# Editing a nanobody against acylphosphatase

Our target is an acylphosphatase from Gammaproteobacteria: MIKHYRVTGRVQGVFFRGSTQVVARKLGLAGWVRNCEDGSVEALASGEQAALQNFERWLANGPEMAKVSDVNVQLLVPSDADFARLVEKLSRDFDIL

Our starting binder is a nanobody: QVQLVEYGGGSVQAGGYLRLSCVASGSISSFDLMGWYRQAPGKERELVASILTDGTTDYADSVKGRFTISRDNAKNTVYLQMNSLKPEDTAVYYCAALNIDRGSKIYWGQGTQVTVSS

This is the structural model for those sequences.
């Protein structure tokens, strides 16, 4: 199962990407996280449904300095227009891009 | 009972360098993420650089190419090499650390003043 995330709020410059990587690795998720130019954080995560649910719960709060306003969650399927672009950098690990 | 202590702050002229260090001690024996924040007068505290246990680093755009973060996991110590310093780098620099197994809390040092004069 692959999910695509857009996290908005005060989420850049607050340990968000680094802590996301640590949490994802502890949950056994593959994927990536990056800062977007609009101030949001974008992530892709691949793994078991239960692990993804725990990851989403963490994304909703983030580390102490973060102020998460919204987490947009989309199940990513091969028919999605952005599928190839989003999975291009998918590895067996969880990377900061 | 976690204590972070910063060393190495001070005053330098623009173009100069400083090396900060931070030693973590207490009931937590390791941290997943260590790093440096800074706060200039009248501004919010901002992340400068961070480093994971495996050496993966992240930098604020304003310091990329000038600052280098490193850590010694055995000593629970994080370093910040600050080169080509600018007056805009003037701030209180705070050591910060996080252990995900202990939740989302960030542990903070007391801060060390860095002043860069033109």
């Amino acid at each position: 199962m692959i999910k695509h995330y857009r996290v908005t709020g005060r989420v850049q410059g607050v340990f968000f990407r680094g802590s996301t990587q640590v949490v994802a690795r502890k949950l056994g998720l593959a994927g990536w996280v990056r800062n977007c130019e609009d101030g949001s954080v974008e992530a892709l995560a691949s793994g078991e449904q239960a692990a993804l649910q725990n990851f989403e719960r963490w994304l909703a709060n983030g580390p102490e300095m973060a102020k998460v306003s919204d987490v947009n969650v989309q199940l990513l399927v091969p028919s999605d227009a952005d599928f190839a672009r989003l999975v291009e950098k998918l590895s067996r690990d969880f990377d900061i891009l | 009972q976690v204590q972070l202590v910063e060393y190495g702050g001070g005053s330098v002229q623009a173009g100069g360098y400083l090396r900060l260090s931070c030693v973590a001690s207490g009931s937590i024996s390791s941290f997943d993420l260590m790093g440096w924040y800074r706060q200039a007068p009248g501004k919010e505290r901002e992340l400068v650089a961070s480093i994971l246990t495996d050496g993966t680093t992240d930098y604020a755009d304003s310091v990329k190419g000038r600052f280098t973060i490193s850590r010694d996991n055995a000593k629970n110590t994080v370093y910040l090499q600050m080169n080509s310093l600018k007056p805009e780098d003037t701030a209180v620099y705070y050591c910060a650390a996080l252990n995900i197994d202990r939740g989302s809390k960030i542990y903070w040092g007391q801060g060390t003043q860095v002043t860069v004069s033109s």

The site spans the target's helical residues R17 to K26, W58 and N61, its loops G13 to F15 and G62 to A66, and strand residue I96. Both chains are numbered sequentially, without an antibody numbering scheme.

At the start, binder L33, Y37, L47, S50, A96 and I106 gather around target F15. Binder I100 rests on the helix, while S104 and I106 hydrogen-bond through their backbones to target E64. The binder's aspartates form salt bridges with target R17, R25 and K26.

Every structure and outcome we discuss is computed rather than measured, and real binding may differ.

## 1. G35->K/D54->A

Bearing G35->K/D54->A, the binder is predicted to bind far less strongly. Binder G35, in CDR1, grazes target F15, and D54, in CDR2, pairs with target R25. The variant has no reliable placement, so we cannot read its contacts. A long, charged lysine plausibly crowds the aromatic ring, though the edits are not separated.

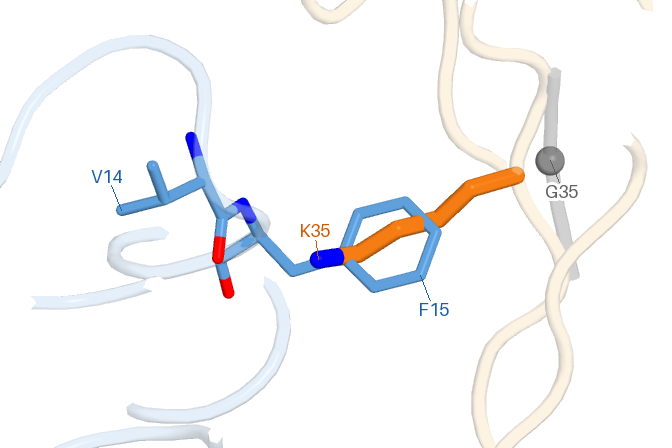
G35->K near target V14 and F15, laid onto the earlier design's pose, with the old side chain gray, the new one orange and target residues blue. These views use one predicted model apiece and draw its polar contacts as dashes; the text counts only contacts that most of the models share.

## 2. D58->V/I100->M

Relative to the best design so far, D58->V/I100->M makes a much poorer predicted binder. Valine cannot keep binder D58's salt bridge to target R17, and flexible methionine replaces the branched isoleucine lying on target V22, V23 and K26. Either might matter, but the model finds no convincing arrangement to inspect.

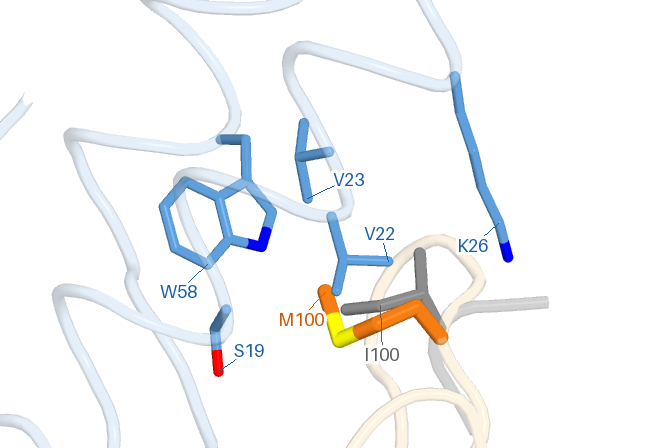
I100->M with target S19, V22, V23, K26 and W58.

## 3. T56->R/N99->S

Modelling T56->R/N99->S suggests poorer binding. Binder T56 only brushes target Q21 and I96, and N99 has no stable partner, yet the variant's placement is uncertain. An arginine may be unwelcome on a loop facing target R17 and R25, although the contacts cannot confirm that.

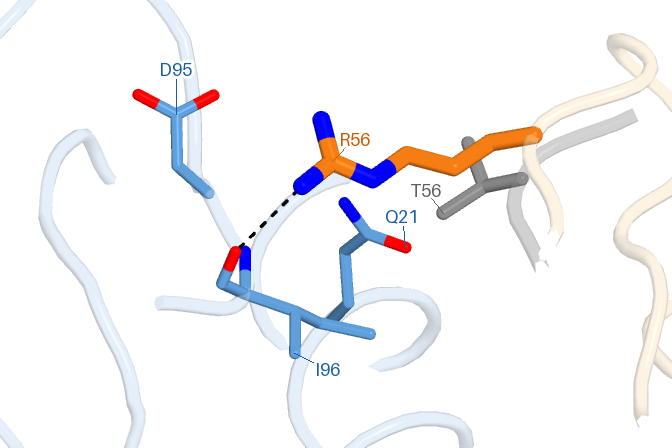
T56->R with target Q21, D95 and I96.

## 4. T56->I/S104->R

The T56->I/S104->R variant is predicted to bind more strongly, and becomes the best design so far. Binder I56 grazes target Q21 and I96 just as threonine did. The visible change is in CDR3, where S104 rested on target P63. R104 keeps the backbone bond to E64, lies along N61, P63 and E64, and hydrogen-bonds to the backbone of N61, G62 and P63.

Arginine's long chain and hydrogen-bond donors suit exposed backbone carbonyls. That probably contributes, though both edits arrive together and we carry both forward.

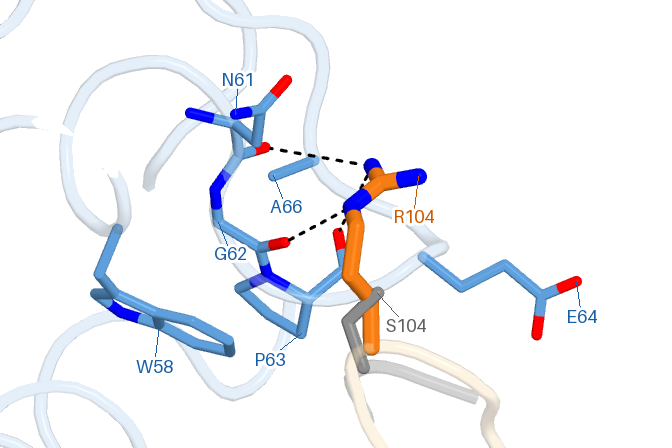
S104->R with target W58, N61, G62, P63 and E64.

## 5. N99->L/R104->G

The likely effect of N99->L/R104->G is that binding gets weaker. Binder position 99 still has no steady partner. G104 retains only the backbone bond to target E64, giving up arginine's hold on the loop. Binder L98 gains contact with target F15, apparently too little to compensate.

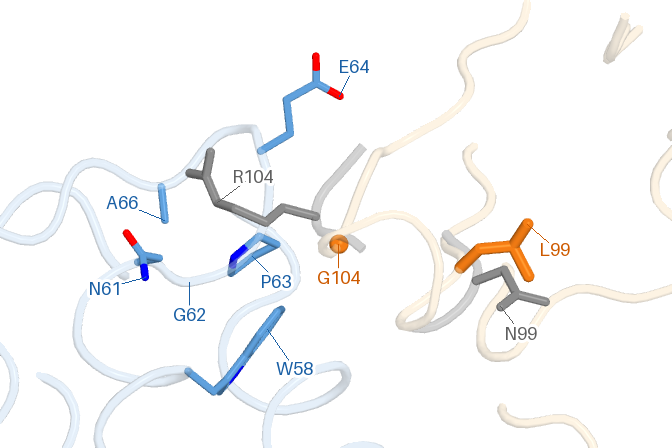
R104->G and N99->L, with target N61, G62, P63 and E64.

## 6. L33->V/G35->K

Here we examine L33->V/G35->K. Predicted binding is greatly diminished, and no dependable complex emerges. Valine shortens the binder side chain covering target F15 and G18. Lysine at 35 has now failed alongside different edits, strengthening our suspicion that there is little room beside F15.

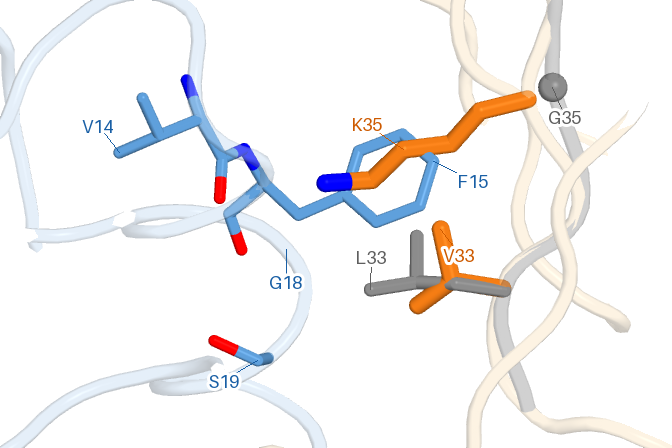
L33->V and G35->K, laid onto the earlier design's pose, with target V14, F15, G18 and S19.

## 7. D54->N/I56->L

Bearing D54->N/I56->L, the binder is expected to bind with about unchanged strength. Neutral N54 loses the salt bridge and merely skims target R25, while binder L56 settles against target I96. Either the bridge is worth little or the new packing offsets its loss. We keep neither edit.

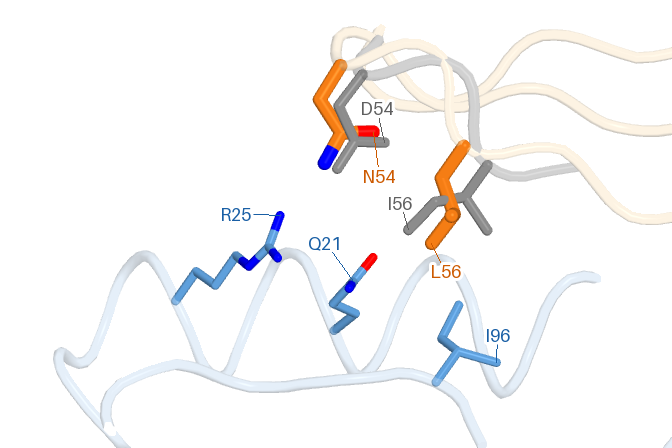
I56->L and D54->N with target Q21, R25 and I96.

## 8. L98->I/R104->A

Relative to the best design so far, L98->I/R104->A makes a poorer predicted binder. Binder L98 rests on target S19, whereas I98 only grazes S19 and P63. A104 keeps contact with target P63 and the E64 backbone bond, but a methyl group cannot supply arginine's hydrogen bonds. Binder I100 also loses target W58, so the cost may be spread across CDR3.

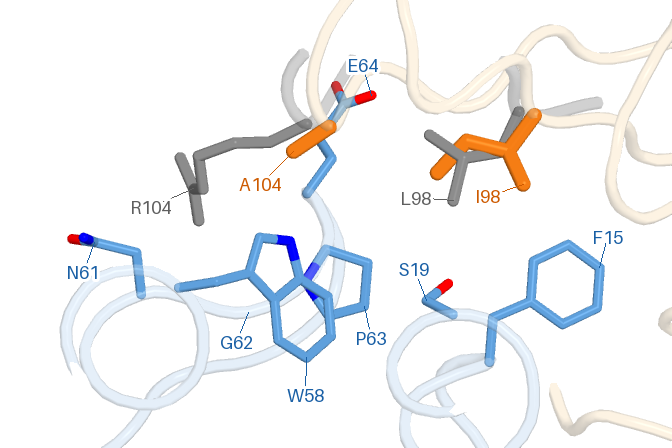
R104->A and L98->I with target S19, W58, N61, P63 and E64.

## 9. L33->I/D54->S

Modelling L33->I/D54->S suggests far better binding, and this becomes the best design so far. Binder I33 keeps leucine's contacts with target F15 and G18 and adds S19. Branching closer to the backbone may fit this surface more snugly. S54 gives up the salt bridge and only brushes target R25, so that bridge is evidently dispensable in the model. We cannot divide the credit, and both edits stay.

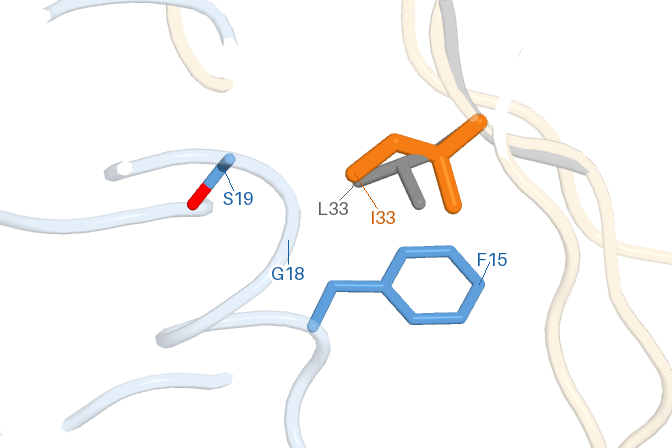
L33->I with target F15, G18 and S19.

## 10. I33->M/S54->T

The I33->M/S54->T variant is predicted to be a much weaker binder. Binder M33 still meets target F15, G18 and S19, and T54 grazes R25 as serine did. The contacts do not explain the drop. Methionine's flexibility or threonine's extra methyl might, but simply reaching S19 is not enough.

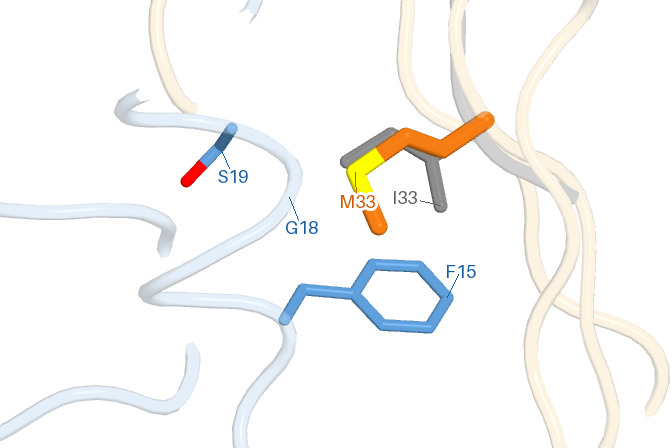
I33->M with target F15, G18 and S19.

## 11. S50->D/G103->D

The likely effect of S50->D/G103->D is that binding gets far weaker. Binder position 50 still sits against target F15, but now brings a negative charge to a nonpolar ring, where shedding water is probably costly. D103 loses glycine's light touch on target W58, and binder I100 slips off target K26, hinting at a shift in CDR3.

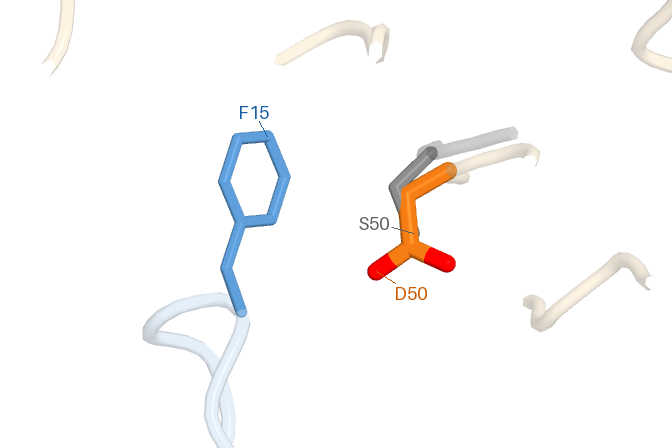
S50->D with target F15.

## 12. L52->Y/D101->Y

Here we examine L52->Y/D101->Y. Predicted binding falls sharply, with no trustworthy placement. Binder L52 lies against target G18 and V22, where a tyrosine ring may be too bulky. Y101 cannot maintain aspartate's salt bridge to target K26. Either loss could be responsible.

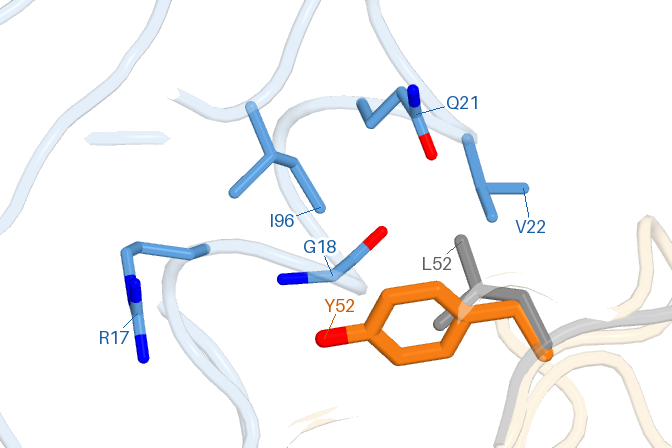
L52->Y with target R17, G18, Q21 and V22.

## 13. I56->N/R104->Y

Bearing I56->N/R104->Y, the binder is predicted to bind far less strongly. Binder N56 loses the faint contact with target I96. Y104 still covers target W58, N61 and P63 and keeps the E64 backbone bond, but arginine's other hydrogen bonds vanish. Binder I100 also leaves W58. Bulk alone seems a poor substitute for arginine's donors.

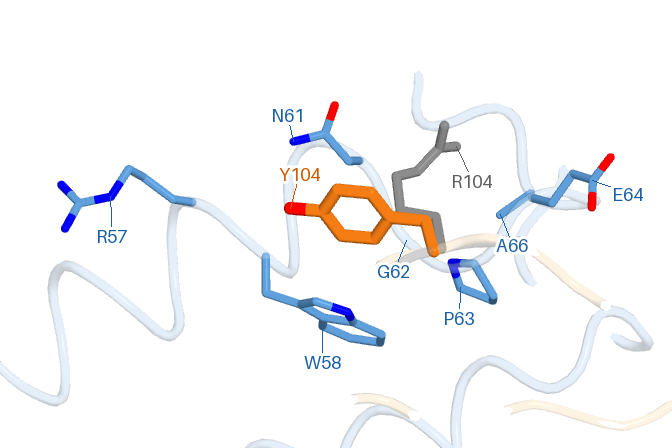
R104->Y with target W58, N61, G62, P63 and E64.

## 14. I100->L/R104->P

Relative to the best design so far, I100->L/R104->P makes a poorer predicted binder. Binder L100 keeps target S19, V22 and V23 but misses K26 and W58, suggesting that isoleucine's shape fits better. P104 retains only P63 and the backbone bond to E64. The binder's hold thins on both helix and loop.

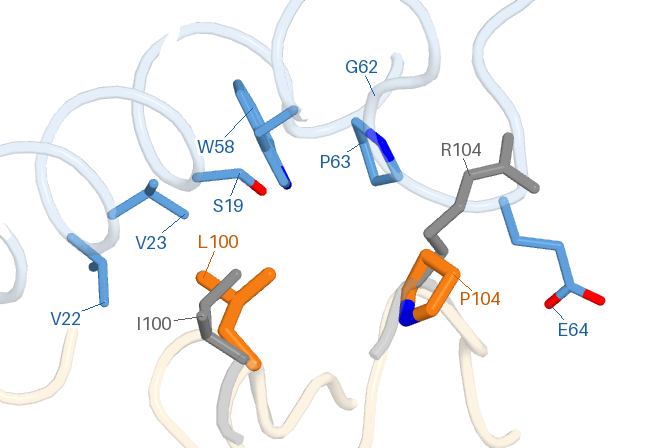
I100->L and R104->P with target S19, V22, V23, W58, P63 and E64.

## 15. D32->N/L98->I

Modelling D32->N/L98->I suggests much poorer binding. Binder N32 rests on target V22 as aspartate did, and I98 turns a light touch on F15 into closer packing. Meanwhile, binder I100 loses target V23 and K26. Removing a negative charge near K26 may hurt, although D32 has no salt bridge in the best design so far.

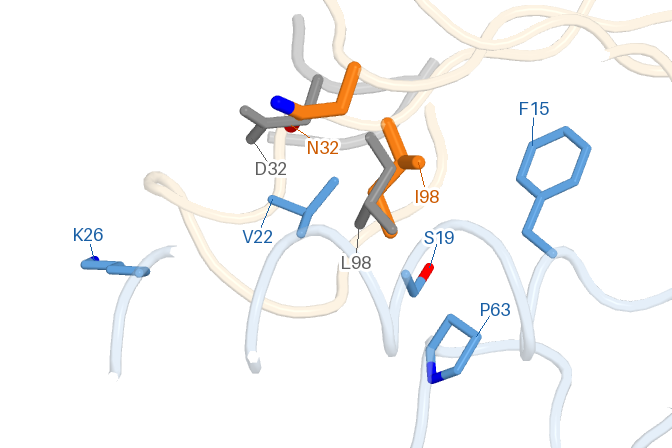
L98->I and D32->N with target F15, S19, V22 and K26.

## 16. D32->N/S54->H

The D32->N/S54->H variant is expected to be a far weaker binder. Binder N32 keeps target V22, and H54 only skims R25 despite its size. Once again, binder I100 loses target K26. Both variants containing N32 share that loss and a large drop, which implicates this edit without isolating it.

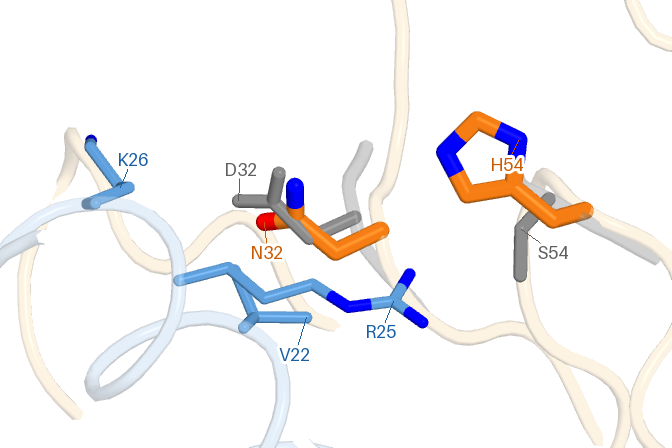
D32->N and S54->H with target V22, R25 and K26.

## 17. L98->I/I106->H

The likely effect of L98->I/I106->H is that binding gets weaker. Binder I98 again meets target F15. H106 keeps the backbone bond to target E64 and the contact with M65, while adding F15 and P63. Added contacts do not explain a decline, though a polar ring may suit these nonpolar neighbours poorly. I98 is also suspect, since every variant containing it has fared worse.

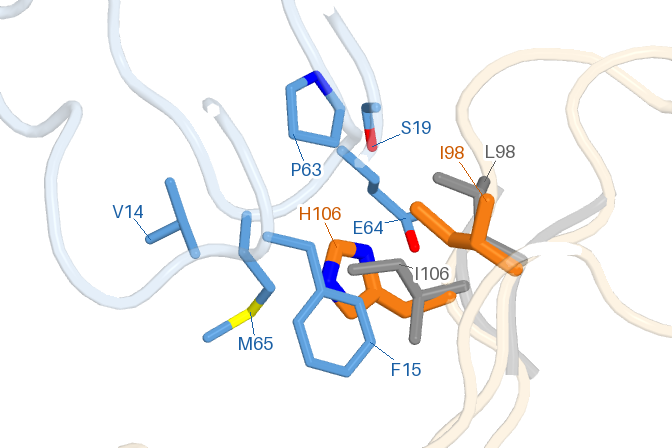
I106->H and L98->I with target F15, S19, P63, E64 and M65.

## 18. G35->R/I106->L

Here we examine G35->R/I106->L. Predicted binding is greatly reduced, and the complex is too uncertain to interpret. Leucine reshapes the binder side chain resting on target M65, while arginine puts another long, charged group beside F15. Given the lysine variants, crowding at 35 is the likelier cause.

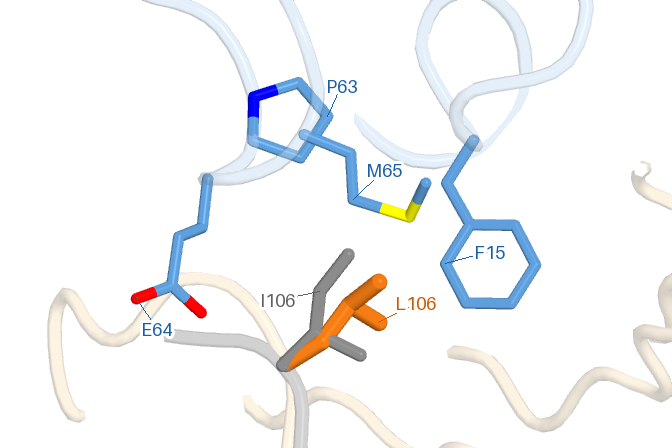
I106->L, laid onto the earlier design's pose, with target F15, P63, E64 and M65.

## 19. D58->Y/R104->V

Bearing D58->Y/R104->V, the binder is predicted to bind far less strongly. Binder Y58 lies against target R17 without the salt bridge. V104 touches target G62, P63 and E64 and keeps the backbone bond, but loses arginine's side-chain hydrogen bonds. Binder I106 gains target F15, while I100 loses K26 and W58. The extra packing apparently cannot make up for these losses.

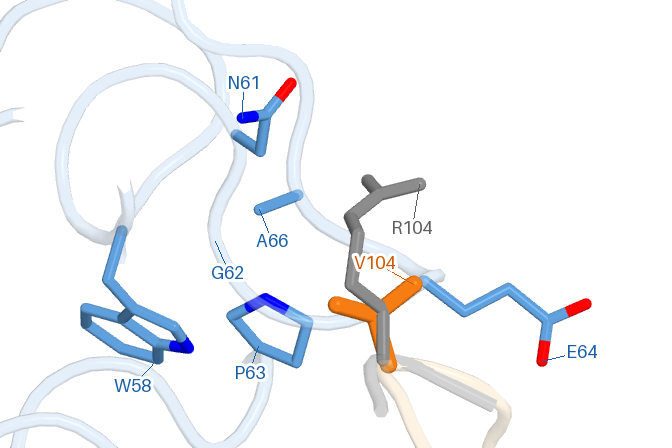
R104->V with target W58, N61, G62, P63 and E64.

## What this target wants from a binder

The overall best is variant 9, carrying L33->I/D54->S/T56->I/S104->R, with a confidently modelled interface and far stronger predicted binding than the start.

Its sequence is: QVQLVEYGGGSVQAGGYLRLSCVASGSISSFDIMGWYRQAPGKERELVASILTSGITDYADSVKGRFTISRDNAKNTVYLQMNSLKPEDTAVYYCAALNIDRGRKIYWGQGTQVTVSS

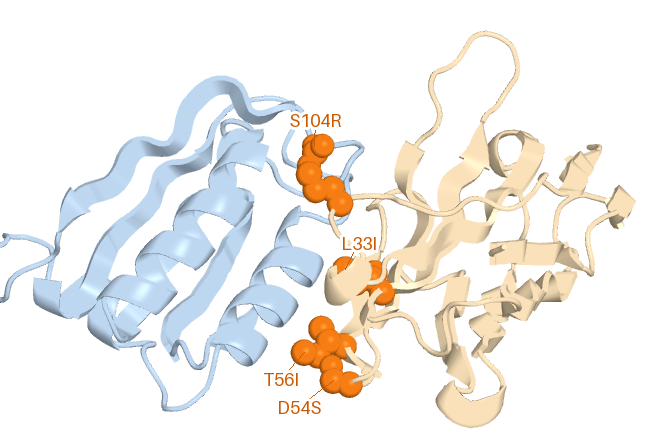
The whole final complex, with the target pale blue, the binder pale orange and side chains that differ from the start as orange spheres.

Because edits always come in pairs, our preferences for single positions are inferences. Around target F15, the predictions favor uncharged, closely fitting binder residues: I33, Y37, L47, S50 and A96, with glycine leaving room at 35. Along the helix, they favor aliphatic binder side chains, L52 and I100, with leucine retained at 98.

At the target's N61 to M65 stretch, they favor binder R104 for its reach and hydrogen bonds, with I106 and W108 against M65. Every variant replacing that arginine is predicted to bind worse. They also favor keeping binder D58 opposite target R17, D101 opposite K26, and D32 beside V22. The bridge to target R25 appears optional, and a small serine serves at binder 54.

The predictions argue against long, charged side chains at binder 35, a charge at 50, a bulky ring at 52, and edits that pull I100 away from target K26 or W58. Even conservative swaps deserve care here, because touching the same target residues does not guarantee the same predicted binding.